Q: How can a binder cover exposed aromatic rings while satisfying the charges and backbone groups around them? That is the problem at this site on a bacterial Imm33-like domain-containing protein.

The target: MTVVSEQIKECQDQNSIPIFPLFNQMIVISEGVLEGDFVDAVRYPSPQHMTGWWLTTNLYNNDIKTLKTIHYHHLAFKRPDLIKYLALPFGFRFLSENKMIWFDEGVLS

The starting nanobody: QLQLVESGGGLVQAGGSMRLSCAASRNIENYLMGWHRQAPGKQRELVAKIALEFTLYADSVKGRFTISRDNTKNTVYLQMNSLKVEDTAVYYCAAQLVGESSAYWGQGTQVTVSS

A: It takes both nonpolar packing and well-placed polar partners. All structures and binding effects here are computed predictions, not measurements. Numbering runs sequentially along each chain, not by antibody convention. Mutated residues are the binder's; the partners they touch are the target's.

Q: How does predicted affinity change with tyrosine in place of Phe54?

A: Phe54, in CDR2, rests against target Pro47, Met50 and Trp54. Predicted affinity holds about steady, so the starting design remains the baseline. Tyrosine keeps those partners, suggesting its hydroxyl adds little.

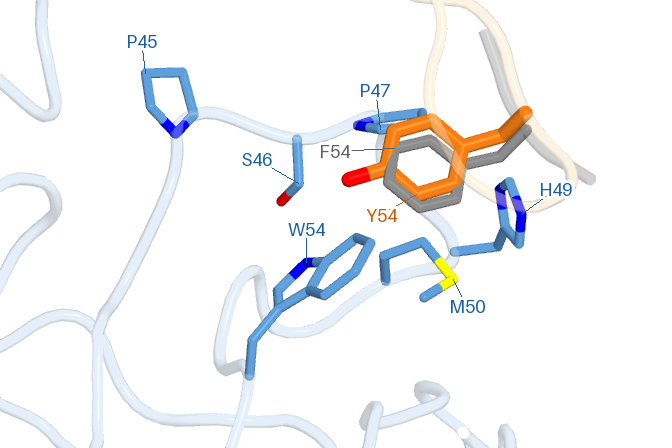
Tyrosine (orange) in place of Phe54 (gray), near target Pro47, Met50 and Trp54 (blue). Only one of the repeated predictions is pictured each time, with dashes for its possible hydrogen bonds; some don't hold up in repeat predictions, and the text doesn't count them.

Q: Does glutamate in place of Gly99 make a weaker binder?

A: Gly99, in CDR3, hydrogen-bonds through its backbone to Tyr44 and Arg93. Yes, predicted binding is far weaker. The variant has no reliably modelled pose, so repulsion from target Asp40 is only a guess.

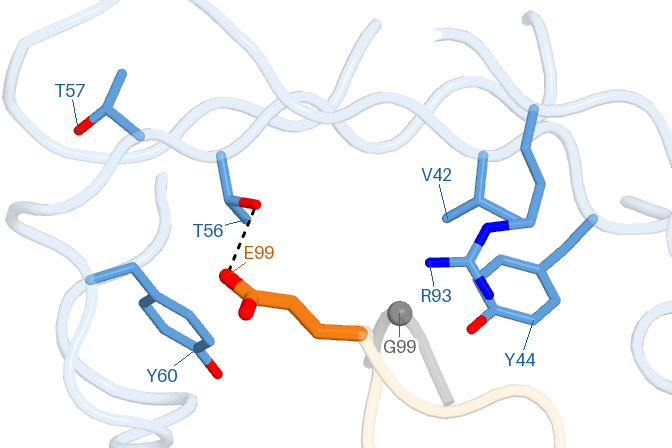
Glutamate in place of Gly99, near target Tyr44 and Arg93.

Q: Would skipping arginine in place of Gly99 mean missing a better binder?

A: Glycine offers only those backbone bonds. Yes, this variant is predicted to bind better and becomes the baseline. Arginine keeps both, adding a salt bridge to Asp40 and a hydrogen bond to Thr56. Its reach and positive charge probably suit this patch.

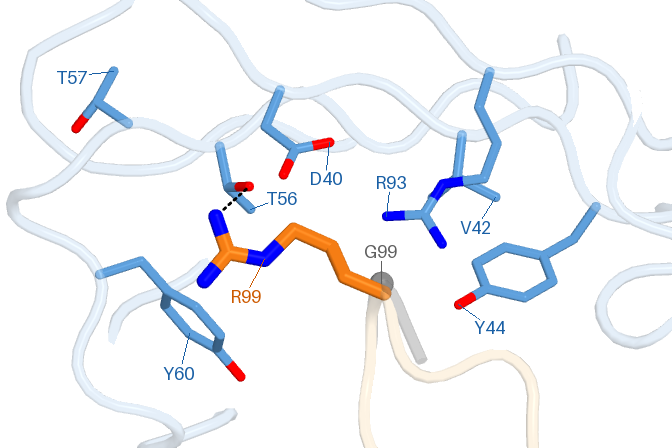
Arginine in place of Gly99, near target Asp40 and Thr56.

Q: Is leucine in place of Ser101 likely to make the binder stickier?

A: Ser101, in CDR3, grazes Arg93, Asp104 and Gly106. No, it is predicted to be far less sticky. Leucine presses against Tyr44, Arg93, Asp104 and Val107, while binder Gln96 and Arg99 lose hydrogen bonds. Greasy bulk may disrupt this polar corner.

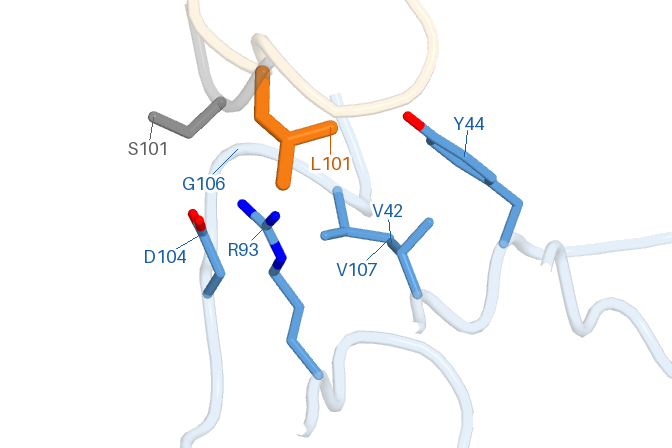
Leucine in place of Ser101, near target Arg93 and Asp104.

Q: What happens to affinity with methionine in place of Leu32, tryptophan in place of Leu52 and arginine in place of Gln96?

A: Leu32, in CDR1, touches Tyr44 and Trp54; Leu52, in CDR2, touches Val28, Trp54 and Ile64; Gln96, in CDR3, bonds to Gly106's backbone. Predicted affinity rises, and all three carry forward. Methionine keeps the same partners, tryptophan also reaches Leu67, Lys68 and Thr69, and arginine adds a hydrogen bond to Tyr44, though close to positive Arg93. Broader packing may help, but no mutation is isolated.

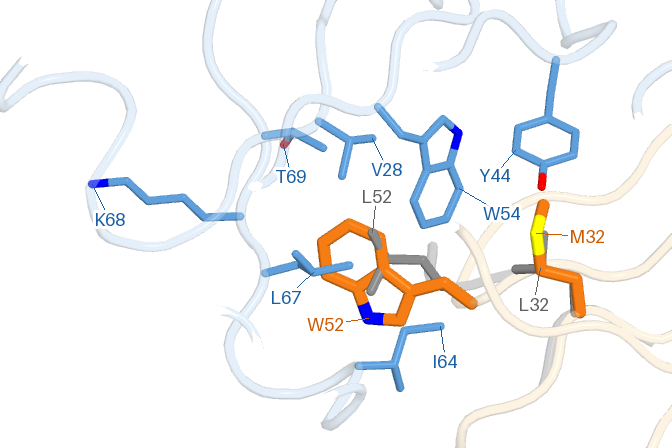
Tryptophan in place of Leu52 and methionine in place of Leu32, near target Tyr44, Trp54 and Ile64.

Q: Does leucine in place of Phe54 weaken binding?

A: Phe54 now touches Pro47 and Met50. No, predicted binding is essentially unchanged, and the baseline stays. Leucine retains only Met50, so the ring seems dispensable.

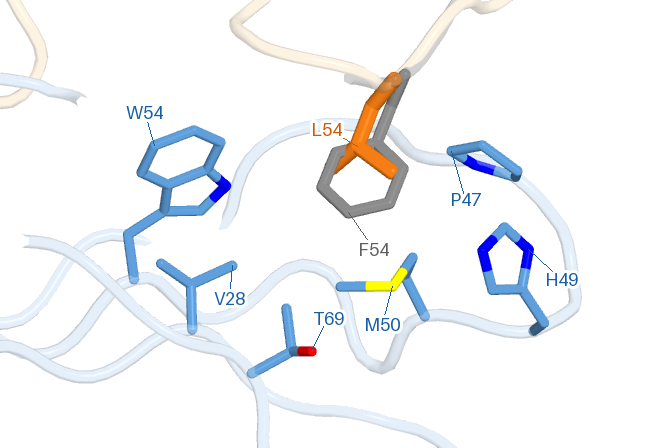
Leucine in place of Phe54, near target Pro47 and Met50.

Q: Would I miss a better binder by skipping the variant with isoleucine in place of Leu56, tyrosine in place of Val98 and glutamine in place of Arg99?

A: Leu56 touches Pro45 and Ser46; Val98 meets Tyr44 and Trp54; Arg99 engages Asp40, Thr56, Thr57, Tyr60 and Arg93. No, drop it; predicted binding declines sharply. Isoleucine shifts toward Pro47, tyrosine spreads onto Val42 and Thr56, and glutamine lacks the bonds to Thr57 and Tyr60. Crowding or lost charge could be responsible.

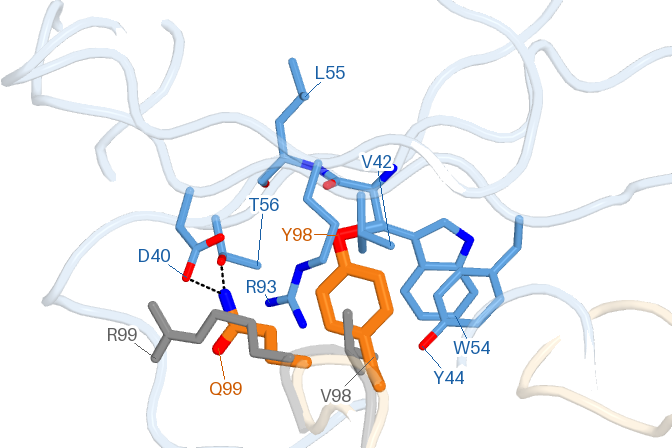
Glutamine in place of Arg99 and tyrosine in place of Val98, near target Asp40 and Trp54.

Q: Is the binder stickier with leucine in place of Met32, leucine in place of Trp52 and glycine in place of Arg99?

A: Met32 touches Tyr44 and Trp54, Trp52 covers the patch around Ile64, and Arg99 reaches Asp40 and Thr56. No, it is predicted to be less sticky. Leu32 keeps its partners, but Leu52 retains only Ile64 and glycine only backbone bonds, which plausibly explains the decline.

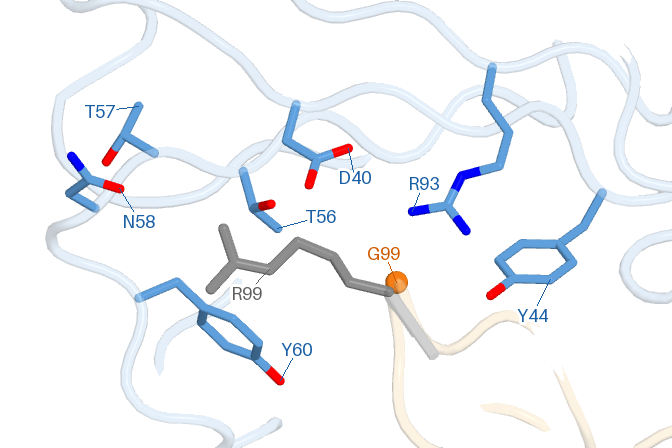
Glycine in place of Arg99, near target Asp40 and Thr56.

Q: Describe the effect of tyrosine in place of Asn30 with methionine in place of Phe54.

A: Asn30, in CDR1, hydrogen-bonds to the backbones of Asn62 and Ile64; Phe54 touches Pro47 and Met50. Predicted affinity falls. Tyrosine loses those bonds, while methionine keeps the packing and adds Trp54. Since position 54 tolerates other mutations, losing asparagine's amide is the likelier cause.

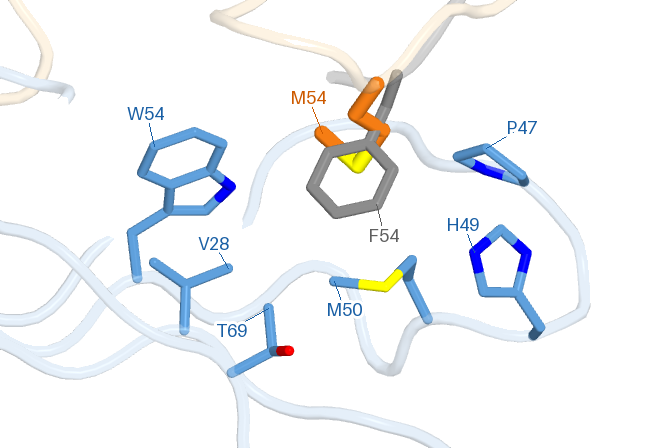
Methionine in place of Phe54, near target Pro47, Met50 and Trp54.

Q: Does alanine in place of Arg96 make a weaker binder?

A: Arg96 bonds to Tyr44 and Gly106, beside target Arg93. No, predicted binding is about the same, and the baseline stays. Alanine makes no lasting contact; perhaps relief from charge repulsion offsets the lost bonds.

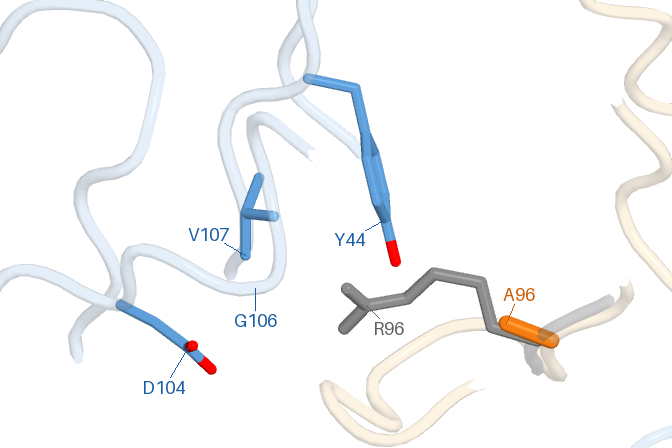
Alanine in place of Arg96, near target Tyr44 and Gly106.

Q: Would dropping the variant with proline in place of Leu97 and alanine in place of Ser101 cost me a better binder?

A: Leu97 brushes Tyr44 and Asn62, and Ser101 now hydrogen-bonds to Arg93. No, predicted binding declines steeply. Both replacements only skim the target, and binder Arg96 and Val98 lose bonds to Tyr44. Proline may distort the loop, or serine's hydroxyl may be missed.

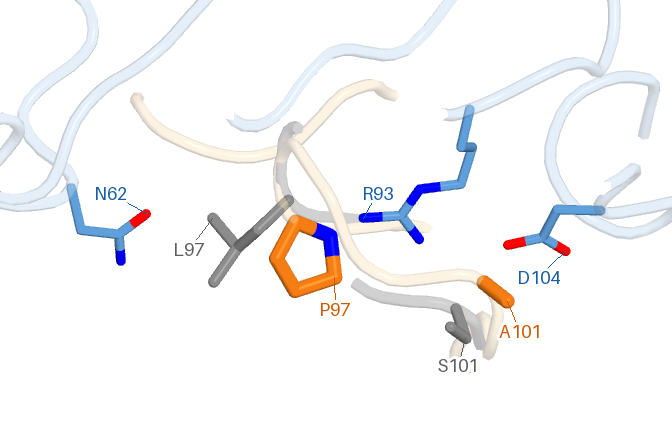
Alanine in place of Ser101 and proline in place of Leu97, near target Asn62 and Arg93.

Q: Is tyrosine in place of Trp52 likely to be stickier?

A: Trp52 spans Val28, Trp54, Ile64 and Leu67 through Thr69. No, predicted binding barely changes, and tryptophan stays. Tyrosine covers the same patch and bonds to Leu67's backbone, suggesting either large ring serves.

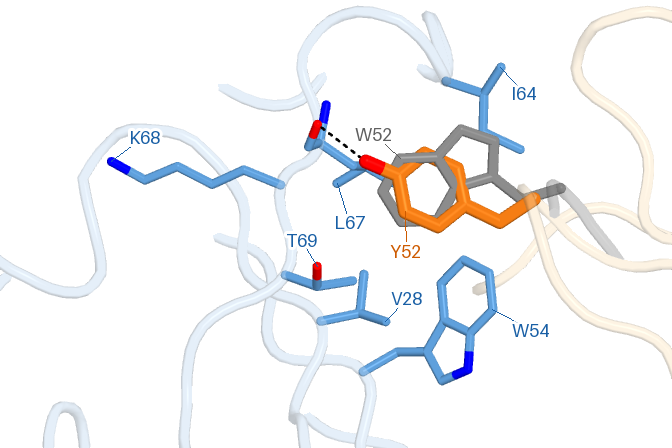
Tyrosine in place of Trp52, near target Ile64 and Leu67.

Q: How does affinity respond to tryptophan in place of Val98?

A: Val98 rests on Trp54, its backbone bonding to Tyr44. Predicted affinity falls a long way. Tryptophan also reaches Val42, Thr56 and Tyr60, but binder His36, Arg99 and Ser101 lose hydrogen bonds. Its bulk probably displaces the surrounding interface.

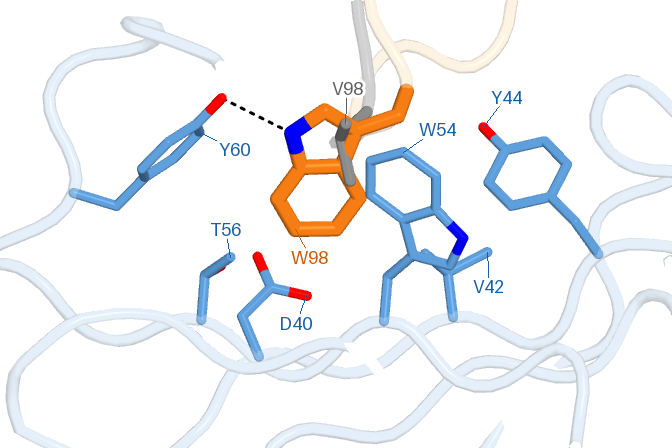
Tryptophan in place of Val98, near target Val42, Tyr44 and Trp54.

Q: Is binding weaker with methionine in place of Ala51 and tyrosine in place of Thr55?

A: In CDR2, Ala51 touches Trp54 and Thr55 grazes Pro47. No, it is predicted to be stronger, and this becomes the baseline. Both keep the same partners, while binder Phe54 gains Val28. The fit may be snugger, but the contacts don't clearly explain the gain.

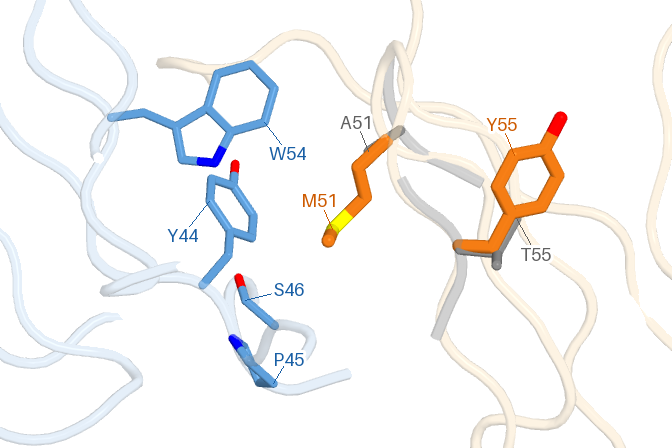
Methionine in place of Ala51 and tyrosine in place of Thr55, near target Pro45 and Trp54.

Q: Suppose I skip the variant with proline in place of Leu56 and phenylalanine in place of both Arg96 and Leu97. Do I miss a better binder?

A: Leu56 touches Pro45 and Ser46, Arg96 now also pairs with Asp104, and Leu97 brushes Tyr44 and Asn62. No, predicted binding is far poorer. Phe97 settles against Asn62, but Pro56 and Phe96 disengage. Lost contacts and altered loop shape could both contribute.

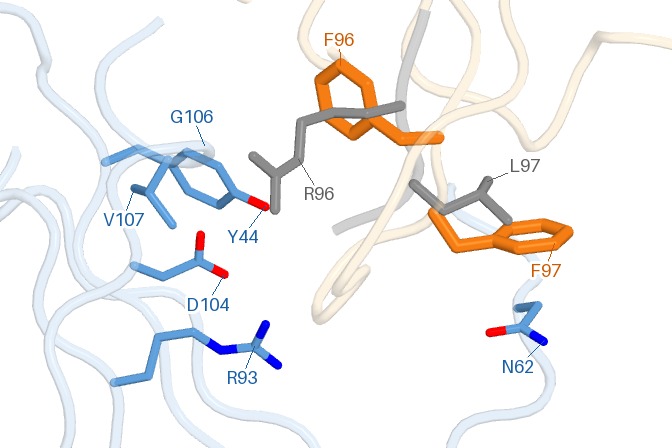
Phenylalanine in place of Arg96 and Leu97, near target Tyr44, Asn62 and Asp104.

Q: Do valine in place of Met51 and histidine in place of Leu97 make it stickier?

A: Met51 lies against Trp54; Leu97 skims Tyr44 and Asn62. No, it is predicted to be much less sticky. Valine keeps Trp54 and histidine meets Asn62, but binder Phe54 loses Val28, Pro47 and Trp54. Branched valine may shift CDR2, though histidine could share the blame.

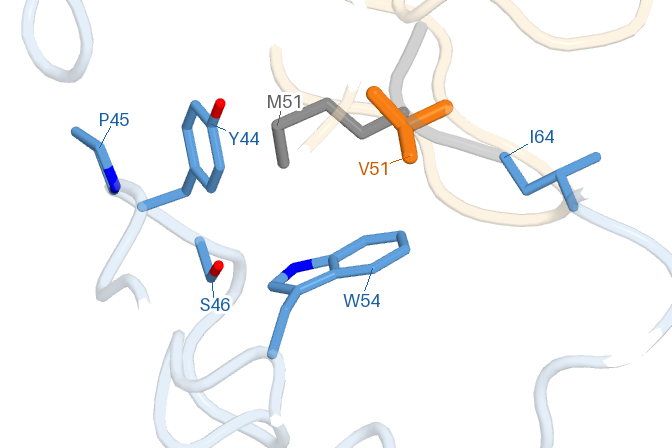
Valine in place of Met51, near target Tyr44 and Trp54.

Q: Describe the change with histidine in place of both Trp52 and Leu56.

A: Trp52 covers the patch around Ile64; Leu56 touches Pro45 and Ser46. Predicted affinity falls. His56 adds Pro47, but His52 retains only Ile64, and binder Phe54 loses packing. The smaller, more polar ring probably underfills position 52.

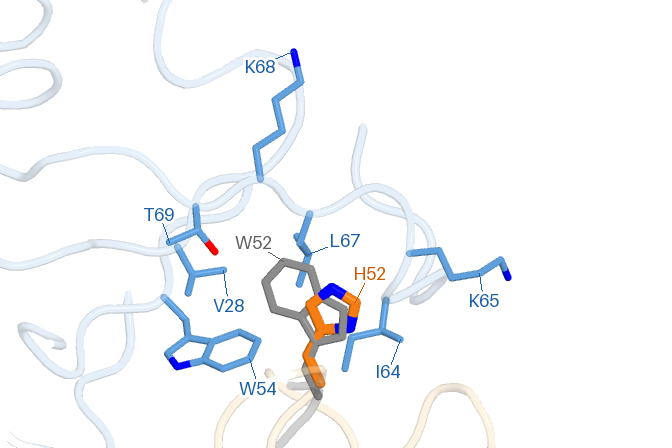
Histidine in place of Trp52, near target Val28, Trp54 and Ile64.

Q: Which design is best overall?

A: The one carrying Met32, Met51, Trp52, Tyr55, Arg96 and Arg99. It is predicted to bind far better than the start, with a confidently modelled interface.

Its sequence: QLQLVESGGGLVQAGGSMRLSCAASRNIENYMMGWHRQAPGKQRELVAKIMWEFYLYADSVKGRFTISRDNTKNTVYLQMNSLKVEDTAVYYCAARLVRESSAYWGQGTQVTVSS

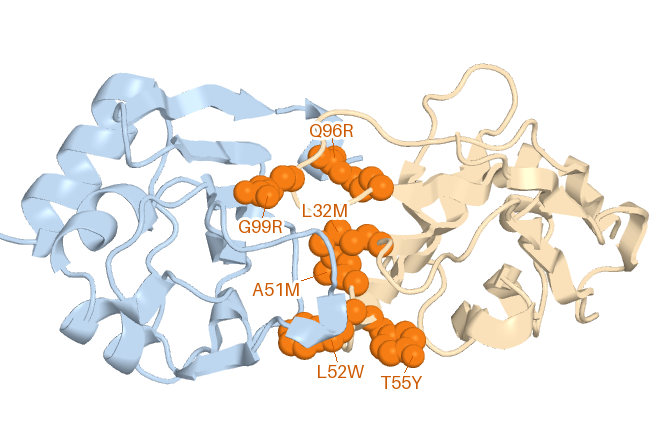
The final complex, with the target pale blue, the binder pale orange and changed side chains as orange spheres.

Q: What does this target want from a binder?

A: The predictions favor arginine at binder position 99, facing target Asp40 and Thr56, and a large aromatic at 52, over target Trp54 and Ile64. They also favor keeping compact Val98, small polar Ser101 and probably Asn30 with its bonds to the target backbone. Methionines at 32 and 51 and tyrosine at 55 are supported only in combinations, while 54 and 96 tolerate some change.

They argue against glutamate at 99, bulk at 98 or 101 and, less certainly, prolines in these loops. Extra contacts seem to help little when they cost the surrounding hydrogen bonds.